# Design review: a nanobody against a Schlafen AlbA-2 domain-containing protein

Target, a Schlafen AlbA-2 domain-containing protein from candidate-phyla bacteria (possibly a single domain): MNQAELKERIKKGEDFHTELKERLPDRENIAKSIVCFANTDGGDLIVGVSEKNQIVGVEDLDKTMRLIDDVSLNRCEPPVTVLQETLEIKDRTVLIVRVPKGSHRPYRTRSGRFYVRSTNRCRQASREELLRIFQSDRSVFFDEAPGKQN

Starting nanobody: QVQLQESGGGLVQAGDSLRLSCAASGRTIKDEIMGWFRQAPGKEREFVAASFDGTGYADSVKGRFTISRNNAKNTVYLQMNSLKPEDTAVYYCVAIGDTPDGDGGPNNPLIYWGQGTQVTVSS

Folding the sequences together gives this model.
């Protein structure tokens, strides 16, 4: 993605495949965003963009990228592999976290919550939505609470 | 808390019928989404059938398999007719329900799996 494409996408704002953040929230909310895109149709988390859709940049890029990697591997079940890209716009770095549609849906956060993307936000999945995921996918997440297998 | 125990698997010949049972304990299945998945050797687990307000089936089993339940016995069944070698798999019972201890409330379902029962269909 080039600078012109990024600027246009930011100007349009959040949508089904785009989430904008000035800076990363806590780990649980990062995991929510990743799981949400992985369960639905994929999408991008764009970091360094204010609430007014202005490019403000990422302050500590290396720390931010490491946090994303940590959350995607350790706070998502199953783990999600994301692609992280940077773009420089003037003096500012924007981080783009690309979340593919998962091949082992459904995904949940470590706290046990399943999220899906709806219009321009993430929300908890219903039982019926989880059933539809099961019916549509060839492979599914296998997760077990303590004692369920015995 | 919820335990699911499958039974009724075995070795059969192509064209035979087999009925799987899944007995649930710890919770009633009356209001739960119940289902069956299977995992063939070297493949990932795949959807077979589900029972909720109606029934749903994978295309590969439609017309041959029937899911049913007996709420009084807290048991779900999978009737498998006209079995084929490609139906060979471990069959798992699943329950999709809400967290019983408030681990997310009414809109945060949990997925409970049984231990599986082997079905082998020889040609």
């Amino acid at each position: 993605m080039n600078q012109a494409e990024l600027k246009e996408r930011i100007k349009k704002g959040e949508d089904f495949h785009t989430e904008l953040k000035e800076r990363l929230p806590d780990r649980e909310n990062i995991a929510k965003s990743i799981v949400c895109f992985a369960n639905t149709d994929g999408g991008d988390l764009i970091v360094g963009v204010s609430e007014k859709n202005q490019i403000v940049g990422v302050e500590d890029l290396d720390k931010t990228m490491r946090l994303i990697d940590d959350v995607s591997l350790n706070r998502c079940e199953p783990p999600v592999t994301v692609l992280q890209e940077t773009l420089e716009i003037k003096d500012r770095t924007v981080l783009i976290v690309r979340v593919p549609k998962g091949s082992h849906r459904p995904y949940r956060t470590r706290s046990g919550r399943f999220y899906v993307r709806s219009t321009n936000r993430c929300r908890q999945a219903s039982r019926e939505e989880l059933l539809r995921i099961f019916q549509s996918d060839r492979s599914v997440f296998f997760d077990e609470a303590p004692g369920k297998q015995n | 808390q919820v335990q699911l125990q499958e039974s009724g698997g075995g070795l059969v010949q192509a064209g035979d019928s087999l009925r799987l049972s899944c007995a649930a304990s710890g919770r009633t299945i009356k209001d739960e989404i119940m289902g069956w998945f299977r995992q063939a050797p070297g493949k990932e687990r795949e959807f077979v059938a589900a029972s909720f307000d109606g029934t749903g089936y994978a295309d590969s089993v439609k017309g041959r398999f029937t899911i049913s339940r007996n709420n009084a016995k807290n048991t779900v069944y999978l009737q498998m007719n006209s079995l084929k070698p490609e139906d060979t798999a471990v069959y798992y019972c699943v329950a999709i329900g809400d967290t019983p201890d408030g681990d997310g409330g009414p809109n945060n379902p949990l997925i409970y799996w049984g231990q599986g029962t082997q079905v082998t269909v020889s040609s």

The site centres on a target helix carrying Arg127, Leu130, Leu131, Phe134 and Gln135, with Arg113, Phe114, Ser139, Val140 and Phe142 in nearby target loops. All three nanobody CDRs and part of its framework meet this surface.

Every structure and outcome here is a computed prediction, not an experimental measurement. Numbering is sequential along each chain, and each round is compared with the parent sequence, the best design up to that point.

## Round 1: Pro109→Phe + Leu110→Lys

In CDR3, Pro109 rests against target Arg127 and Leu130, while Leu110 has no consistent target contact. The modelled interface deteriorates, and both mutations are dropped. The variant cannot be placed reliably, so contacts cannot show which is responsible.

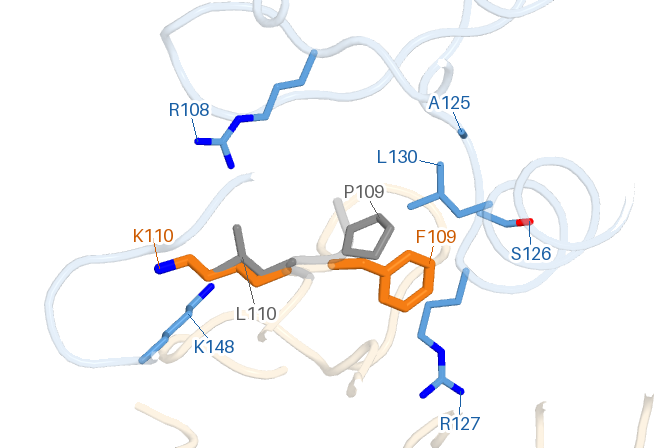
Pro109→Phe + Leu110→Lys overlaid on the parent pose, with old side chains gray, new ones orange and target residues, including Arg127 and Leu130, blue. The close-ups each come from a single predicted structure, whose polar contacts are dashed; the text goes by what most predictions agree on, which may be fewer bonds.

## Round 2: Glu32→Asp + Phe52→Tyr

Glu32 in CDR1 forms a salt bridge with target Arg127, and Phe52 in CDR2 leans on target Leu131. The modelled interface improves, and both mutations enter the parent sequence. The shorter Asp32 only grazes target Arg127, while Tyr52 preserves the ring's contact and adds a hydroxyl. These contacts do not explain the gain, and neither mutation can be credited alone.

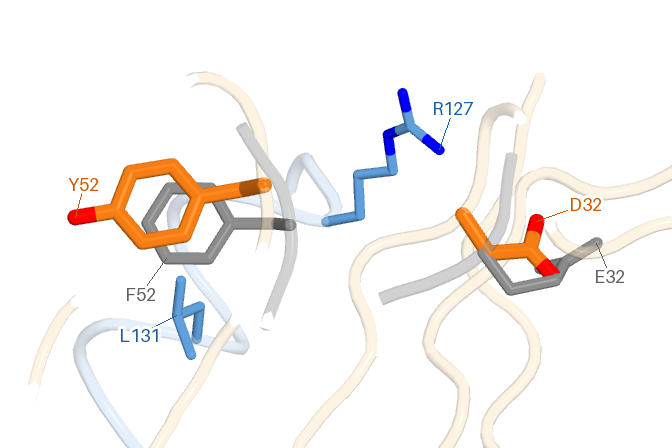
Glu32→Asp + Phe52→Tyr beside target Arg127 and Leu131.

## Round 3: Leu110→Lys

Leu110 in CDR3 has no regular partner on the target. With lysine there, the modelled interface improves, and the mutation is kept. Lys110 merely brushes target Ser111 and Gly112, but binder Asp101 gains a salt bridge to target Arg113, and binder Ile96 reaches target Leu130. Binder Pro106 leaves target Gln124, and binder Asn108 loses its hydrogen bond to the target Gly112 backbone.

The benefit probably comes from CDR3 settling differently. This also makes Phe109 the likelier problem in round 1.

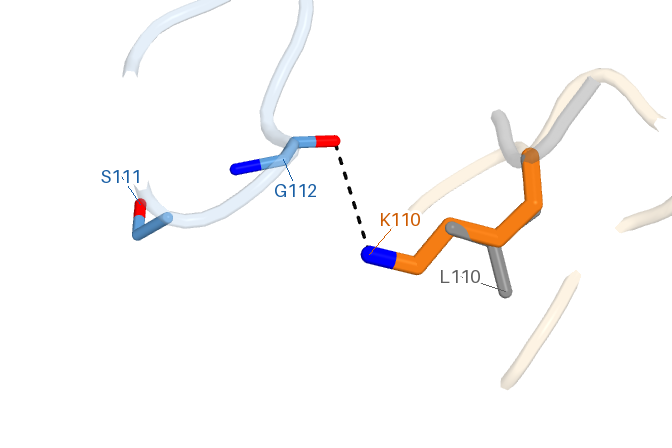
Leu110→Lys near target Ser111 and Gly112, with the parent overlaid on the new pose.

## Round 4: Pro109→Leu

Pro109 now lies against target Ser126, Arg127 and Leu130. The modelled interface deteriorates sharply, so proline stays. Leucine still touches target Arg127 and Leu130, but the nanobody shifts: its Asp98 loses a salt bridge to target Arg127, and its Ile96 leaves target Leu131. Proline's rigid ring may hold CDR3 in a shape that supports those contacts.

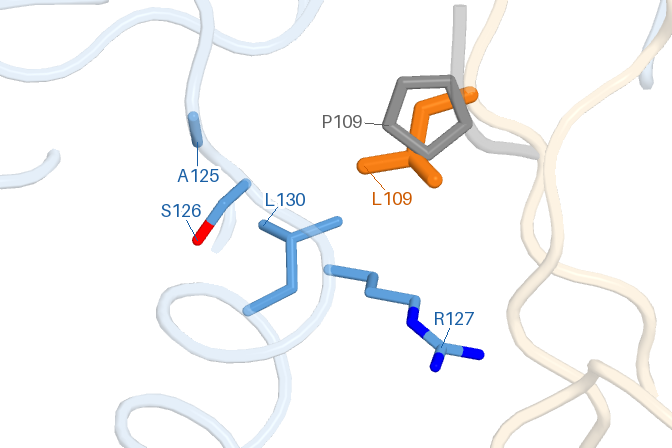
Pro109→Leu near target Ser126, Arg127 and Leu130, with the parent overlaid on the new pose.

## Round 5: Ile96→Met + Asp98→Ser

Ile96 in CDR3 nestles among target Arg127, Leu130, Leu131 and Phe134, while Asp98 pairs with that arginine. A large deterioration of the modelled interface follows, and the pair is discarded. No dependable pose emerges. Losing isoleucine's branched shape, aspartate's charge or both could be responsible.

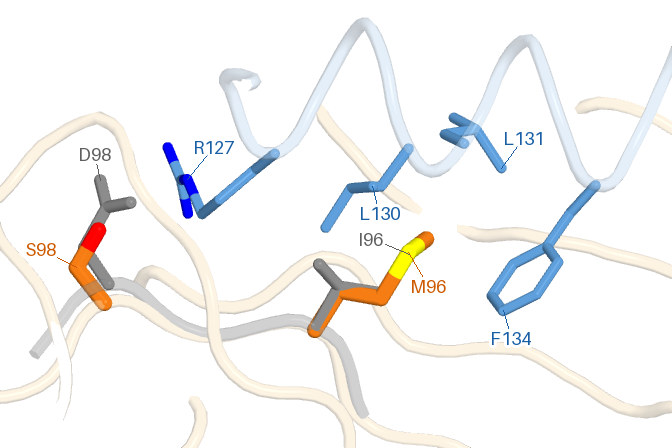
Ile96→Met + Asp98→Ser overlaid on the parent pose beside target Arg127, Leu130, Leu131 and Phe134.

## Round 6: Ile111→Trp

Ile111 in CDR3 covers a hydrophobic patch formed by target Phe114, Leu130 and Phe134. The modelled interface deteriorates severely, and isoleucine is retained. The variant's position is uncertain, plausibly because the indole ring is too large for this space.

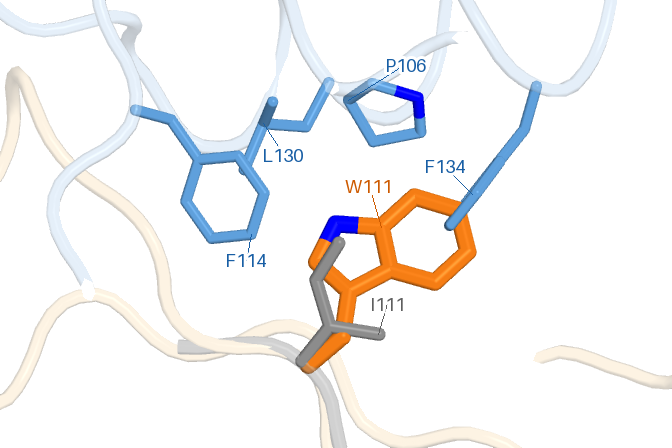
Ile111→Trp overlaid on the parent pose beside target Phe114, Leu130 and Phe134.

## Round 7: Ile96→Trp

Ile96 meets the target helix at Arg127, Leu130, Leu131 and Phe134. Here tryptophan makes the modelled interface deteriorate greatly, leaving the parent sequence unchanged. No convincing arrangement is predicted. The added bulk may keep CDR3 from seating against the helix.

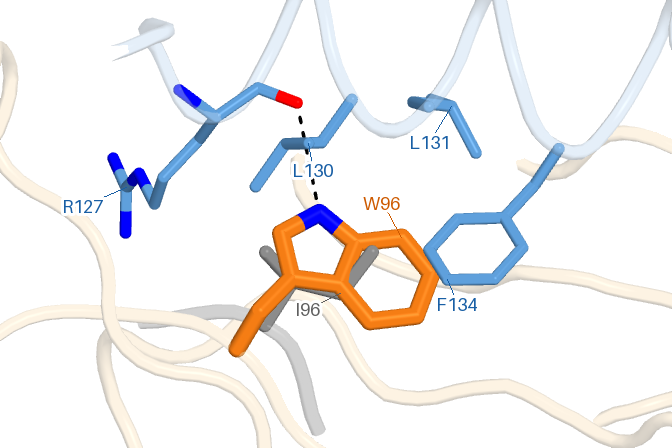
Ile96→Trp among target Arg127, Leu130, Leu131 and Phe134.

## Round 8: Pro109→Ile

Pro109 contacts target Ser126, Arg127 and Leu130. The modelled interface deteriorates, though less than with leucine, and proline remains. Ile109 touches target Arg127 and Leu130 in a shifted pose. Binder Asn107 and Asn108 gain hydrogen bonds to target Gln124 and Arg113 respectively, but binder Ile96 and Ile111 both leave target Leu130, and binder Asp98 no longer rests against target Arg127. The new polar contacts apparently cannot replace the lost packing.

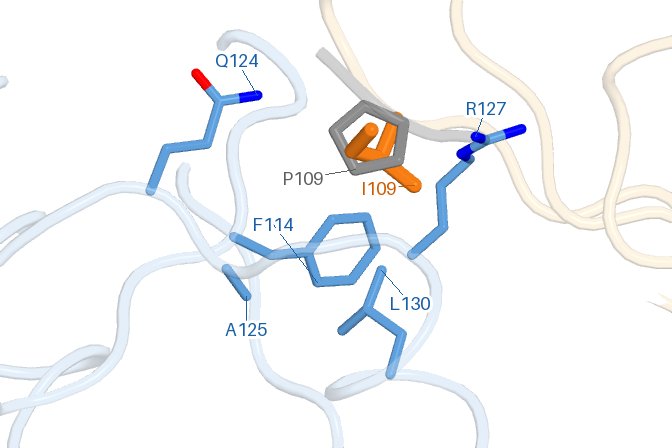
Pro109→Ile near target Gln124, Arg127 and Leu130, with the parent overlaid on the new pose.

## Round 9: Asn108→Tyr

Asn108 in CDR3 sits against target Arg113. The modelled interface improves, and Tyr108 joins the parent sequence. Tyrosine keeps the same partner, and its aromatic face may give the arginine a broader surface, perhaps with a cation–π attraction. Elsewhere, the backbone of binder Val2 gains a hydrogen bond to target Gln149, while binder Pro109 leaves target Ser126.

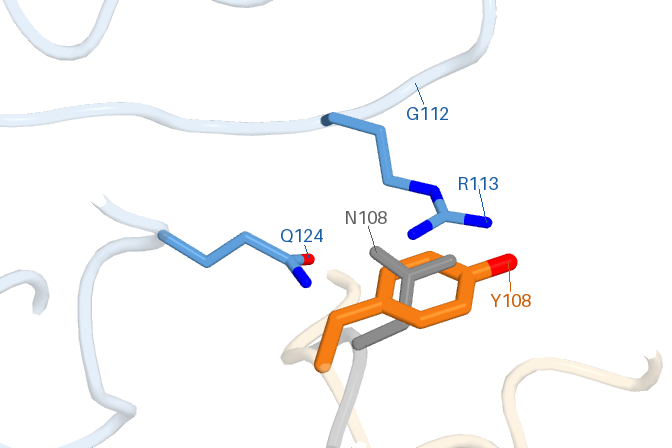
Asn108→Tyr near target Gly112, Arg113 and Gln124, with the parent overlaid on the new pose.

## Round 10: Ile33→Val + Gly104→Trp

Ile33 in CDR1 touches target Arg127, Glu128 and Leu131, whereas Gly104 in CDR3 makes no lasting contact. Together the mutations make the modelled interface deteriorate, and neither is kept. The shorter Val33 misses target Glu128, Trp104 finds no stable partner, and binder Phe37 loses target Val140. Reduced packing or an altered loop could each contribute.

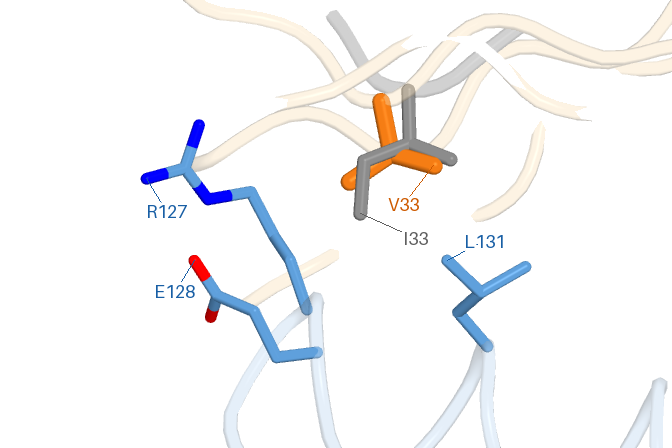
Ile33→Val beside target Arg127, Glu128 and Leu131.

## Round 11: Ile96→Leu

Ile96 fits between target Arg127, Leu130, Leu131 and Phe134. Even with this isomer the modelled interface deteriorates, so isoleucine stays. Leu96 keeps the hydrophobic partners but trades packing against target Arg127 for a backbone hydrogen bond, and binder Val2 loses its bond to target Gln149. Side-chain shape, as well as size, appears to matter here.

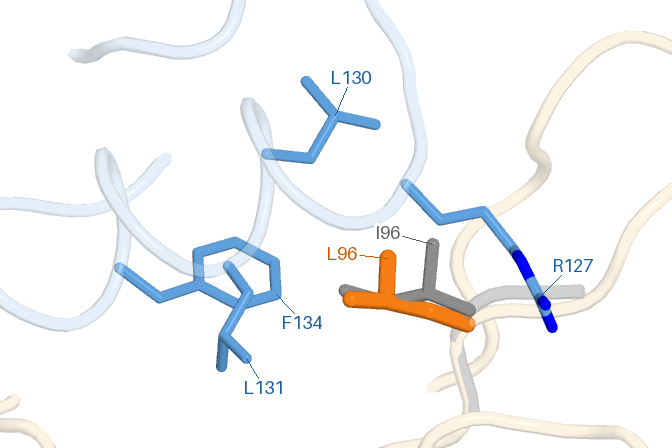
Ile96→Leu among target Arg127, Leu130, Leu131 and Phe134.

## Round 12: Tyr52→Ile + Ile96→Pro

Tyr52 and Ile96 share target Leu131, and Ile96 also contacts target Arg127, Leu130 and Phe134. The modelled interface deteriorates steeply, and both mutations are rejected. The prediction settles on no trustworthy pose. Proline may distort the base of CDR3, but its effect cannot be separated from the loss of the CDR2 ring.

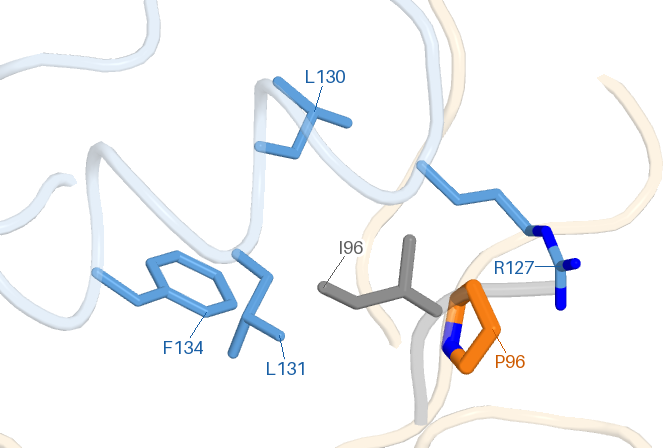
Ile96→Pro overlaid on the parent pose beside target Arg127, Leu130, Leu131 and Phe134.

## Round 13: Pro109→Leu

With Tyr108 now beside it, Pro109 touches target Ala125, Arg127 and Leu130. Once again the modelled interface deteriorates sharply, and proline is retained. Leu109 contacts target Ser126, Arg127 and Leu130, but packing is lost between binder Ile96 and target Leu131 and between binder Asp98 and target Arg127. Binder Val2 also loses its hydrogen bond. The echo of round 4 suggests that proline organizes the wider loop.

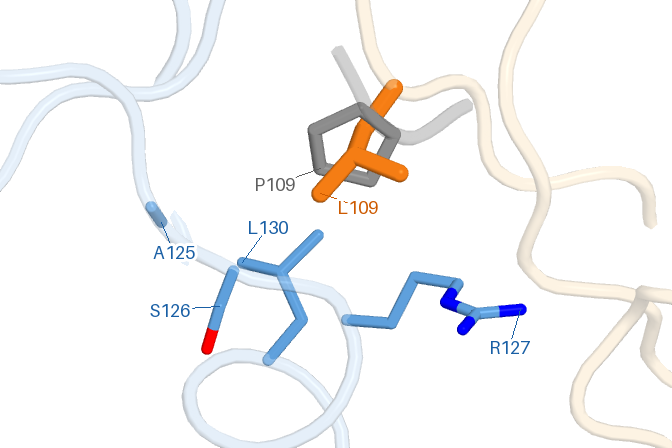
Pro109→Leu beside target Ala125, Ser126, Arg127 and Leu130.

## Round 14: Asp101→Gly

Asp101 in CDR3 forms a salt bridge with target Arg113. The modelled interface is essentially unchanged, and the parent sequence stands. Glycine makes no persistent contact, binder Gln1 picks up target Asn150, and binder Val2 loses its bond to target Gln149. The salt bridge seems dispensable, at least with Tyr108 engaging the same arginine.

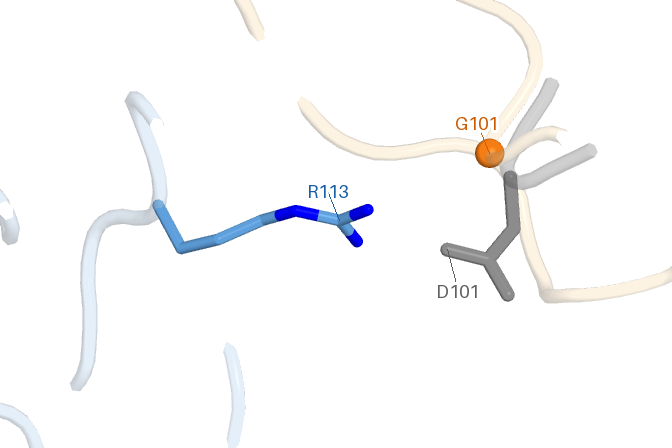
Asp101→Gly beside target Arg113.

## Round 15: Gly104→Trp

Gly104 in CDR3 has no sustained contact with the target. The modelled interface deteriorates, so glycine stays. Trp104 gains no steady partner, and binder Val2 loses its bond to target Gln149. That loss explains little, since round 14 tolerates it, but the loop may need glycine's flexibility. This mutation could account for round 10, leaving Ile33→Val unresolved.

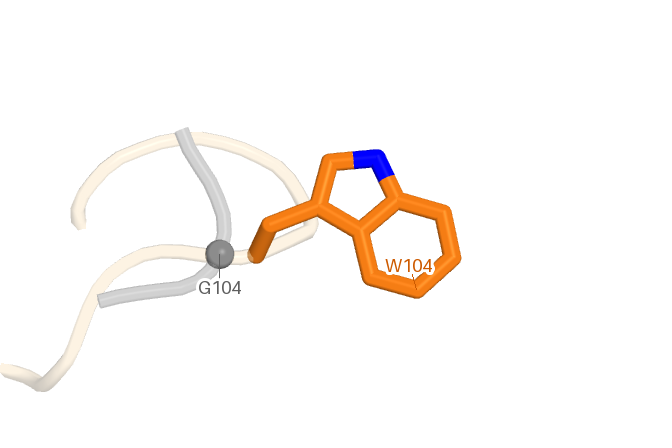
Gly104→Trp with the parent overlaid on the new pose and no target residue near enough to draw.

## The best design

The design from round 9 is the overall best: QVQLQESGGGLVQAGDSLRLSCAASGRTIKDDIMGWFRQAPGKEREFVAASYDGTGYADSVKGRFTISRNNAKNTVYLQMNSLKPEDTAVYYCVAIGDTPDGDGGPNYPKIYWGQGTQVTVSS

It carries Glu32→Asp + Phe52→Tyr + Asn108→Tyr + Leu110→Lys. Its modelled interface improves greatly on the start, although confidence in that interface is moderate.

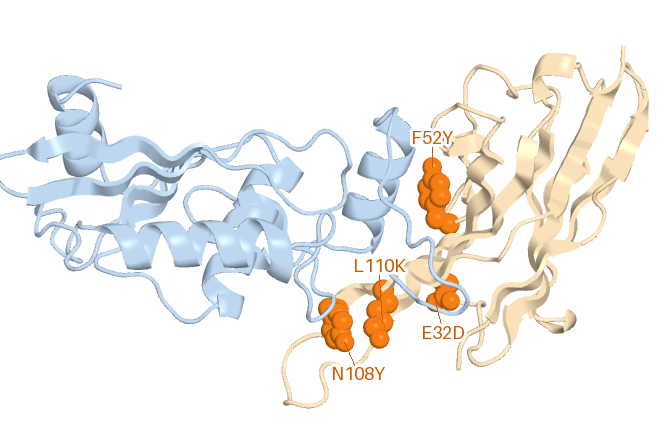
The final complex, with the target pale blue, the nanobody pale orange and its mutated side chains as orange spheres.

## What this target wants from a binder

The predictions favor compact, branched hydrophobic side chains against target Leu130 and Phe134, supplied by binder Ile96 and Ile111, with Pro109 probably holding CDR3 in shape. Around this core, binder Ile33, Ala50 and Tyr52 cover target Leu131, and the framework aromatics Phe37, Phe47 and Trp113 meet target Phe134, though none of these is tested alone.

At the polar edge, the predictions favor tyrosine at binder position 108 against target Arg113, and lysine at binder position 110. Target Arg127 pairs with the binder's acidic Asp98 and the backbone of its Asp31, whose separate contributions are unknown. The charge on binder Asp101 appears optional.

The predictions disfavor replacing binder Ile96, even with leucine, exchanging Pro109 for a larger hydrophobic residue, and placing tryptophan at binder positions 96, 104 or 111. Close fit and loop shape appear to count for more than added hydrophobic bulk.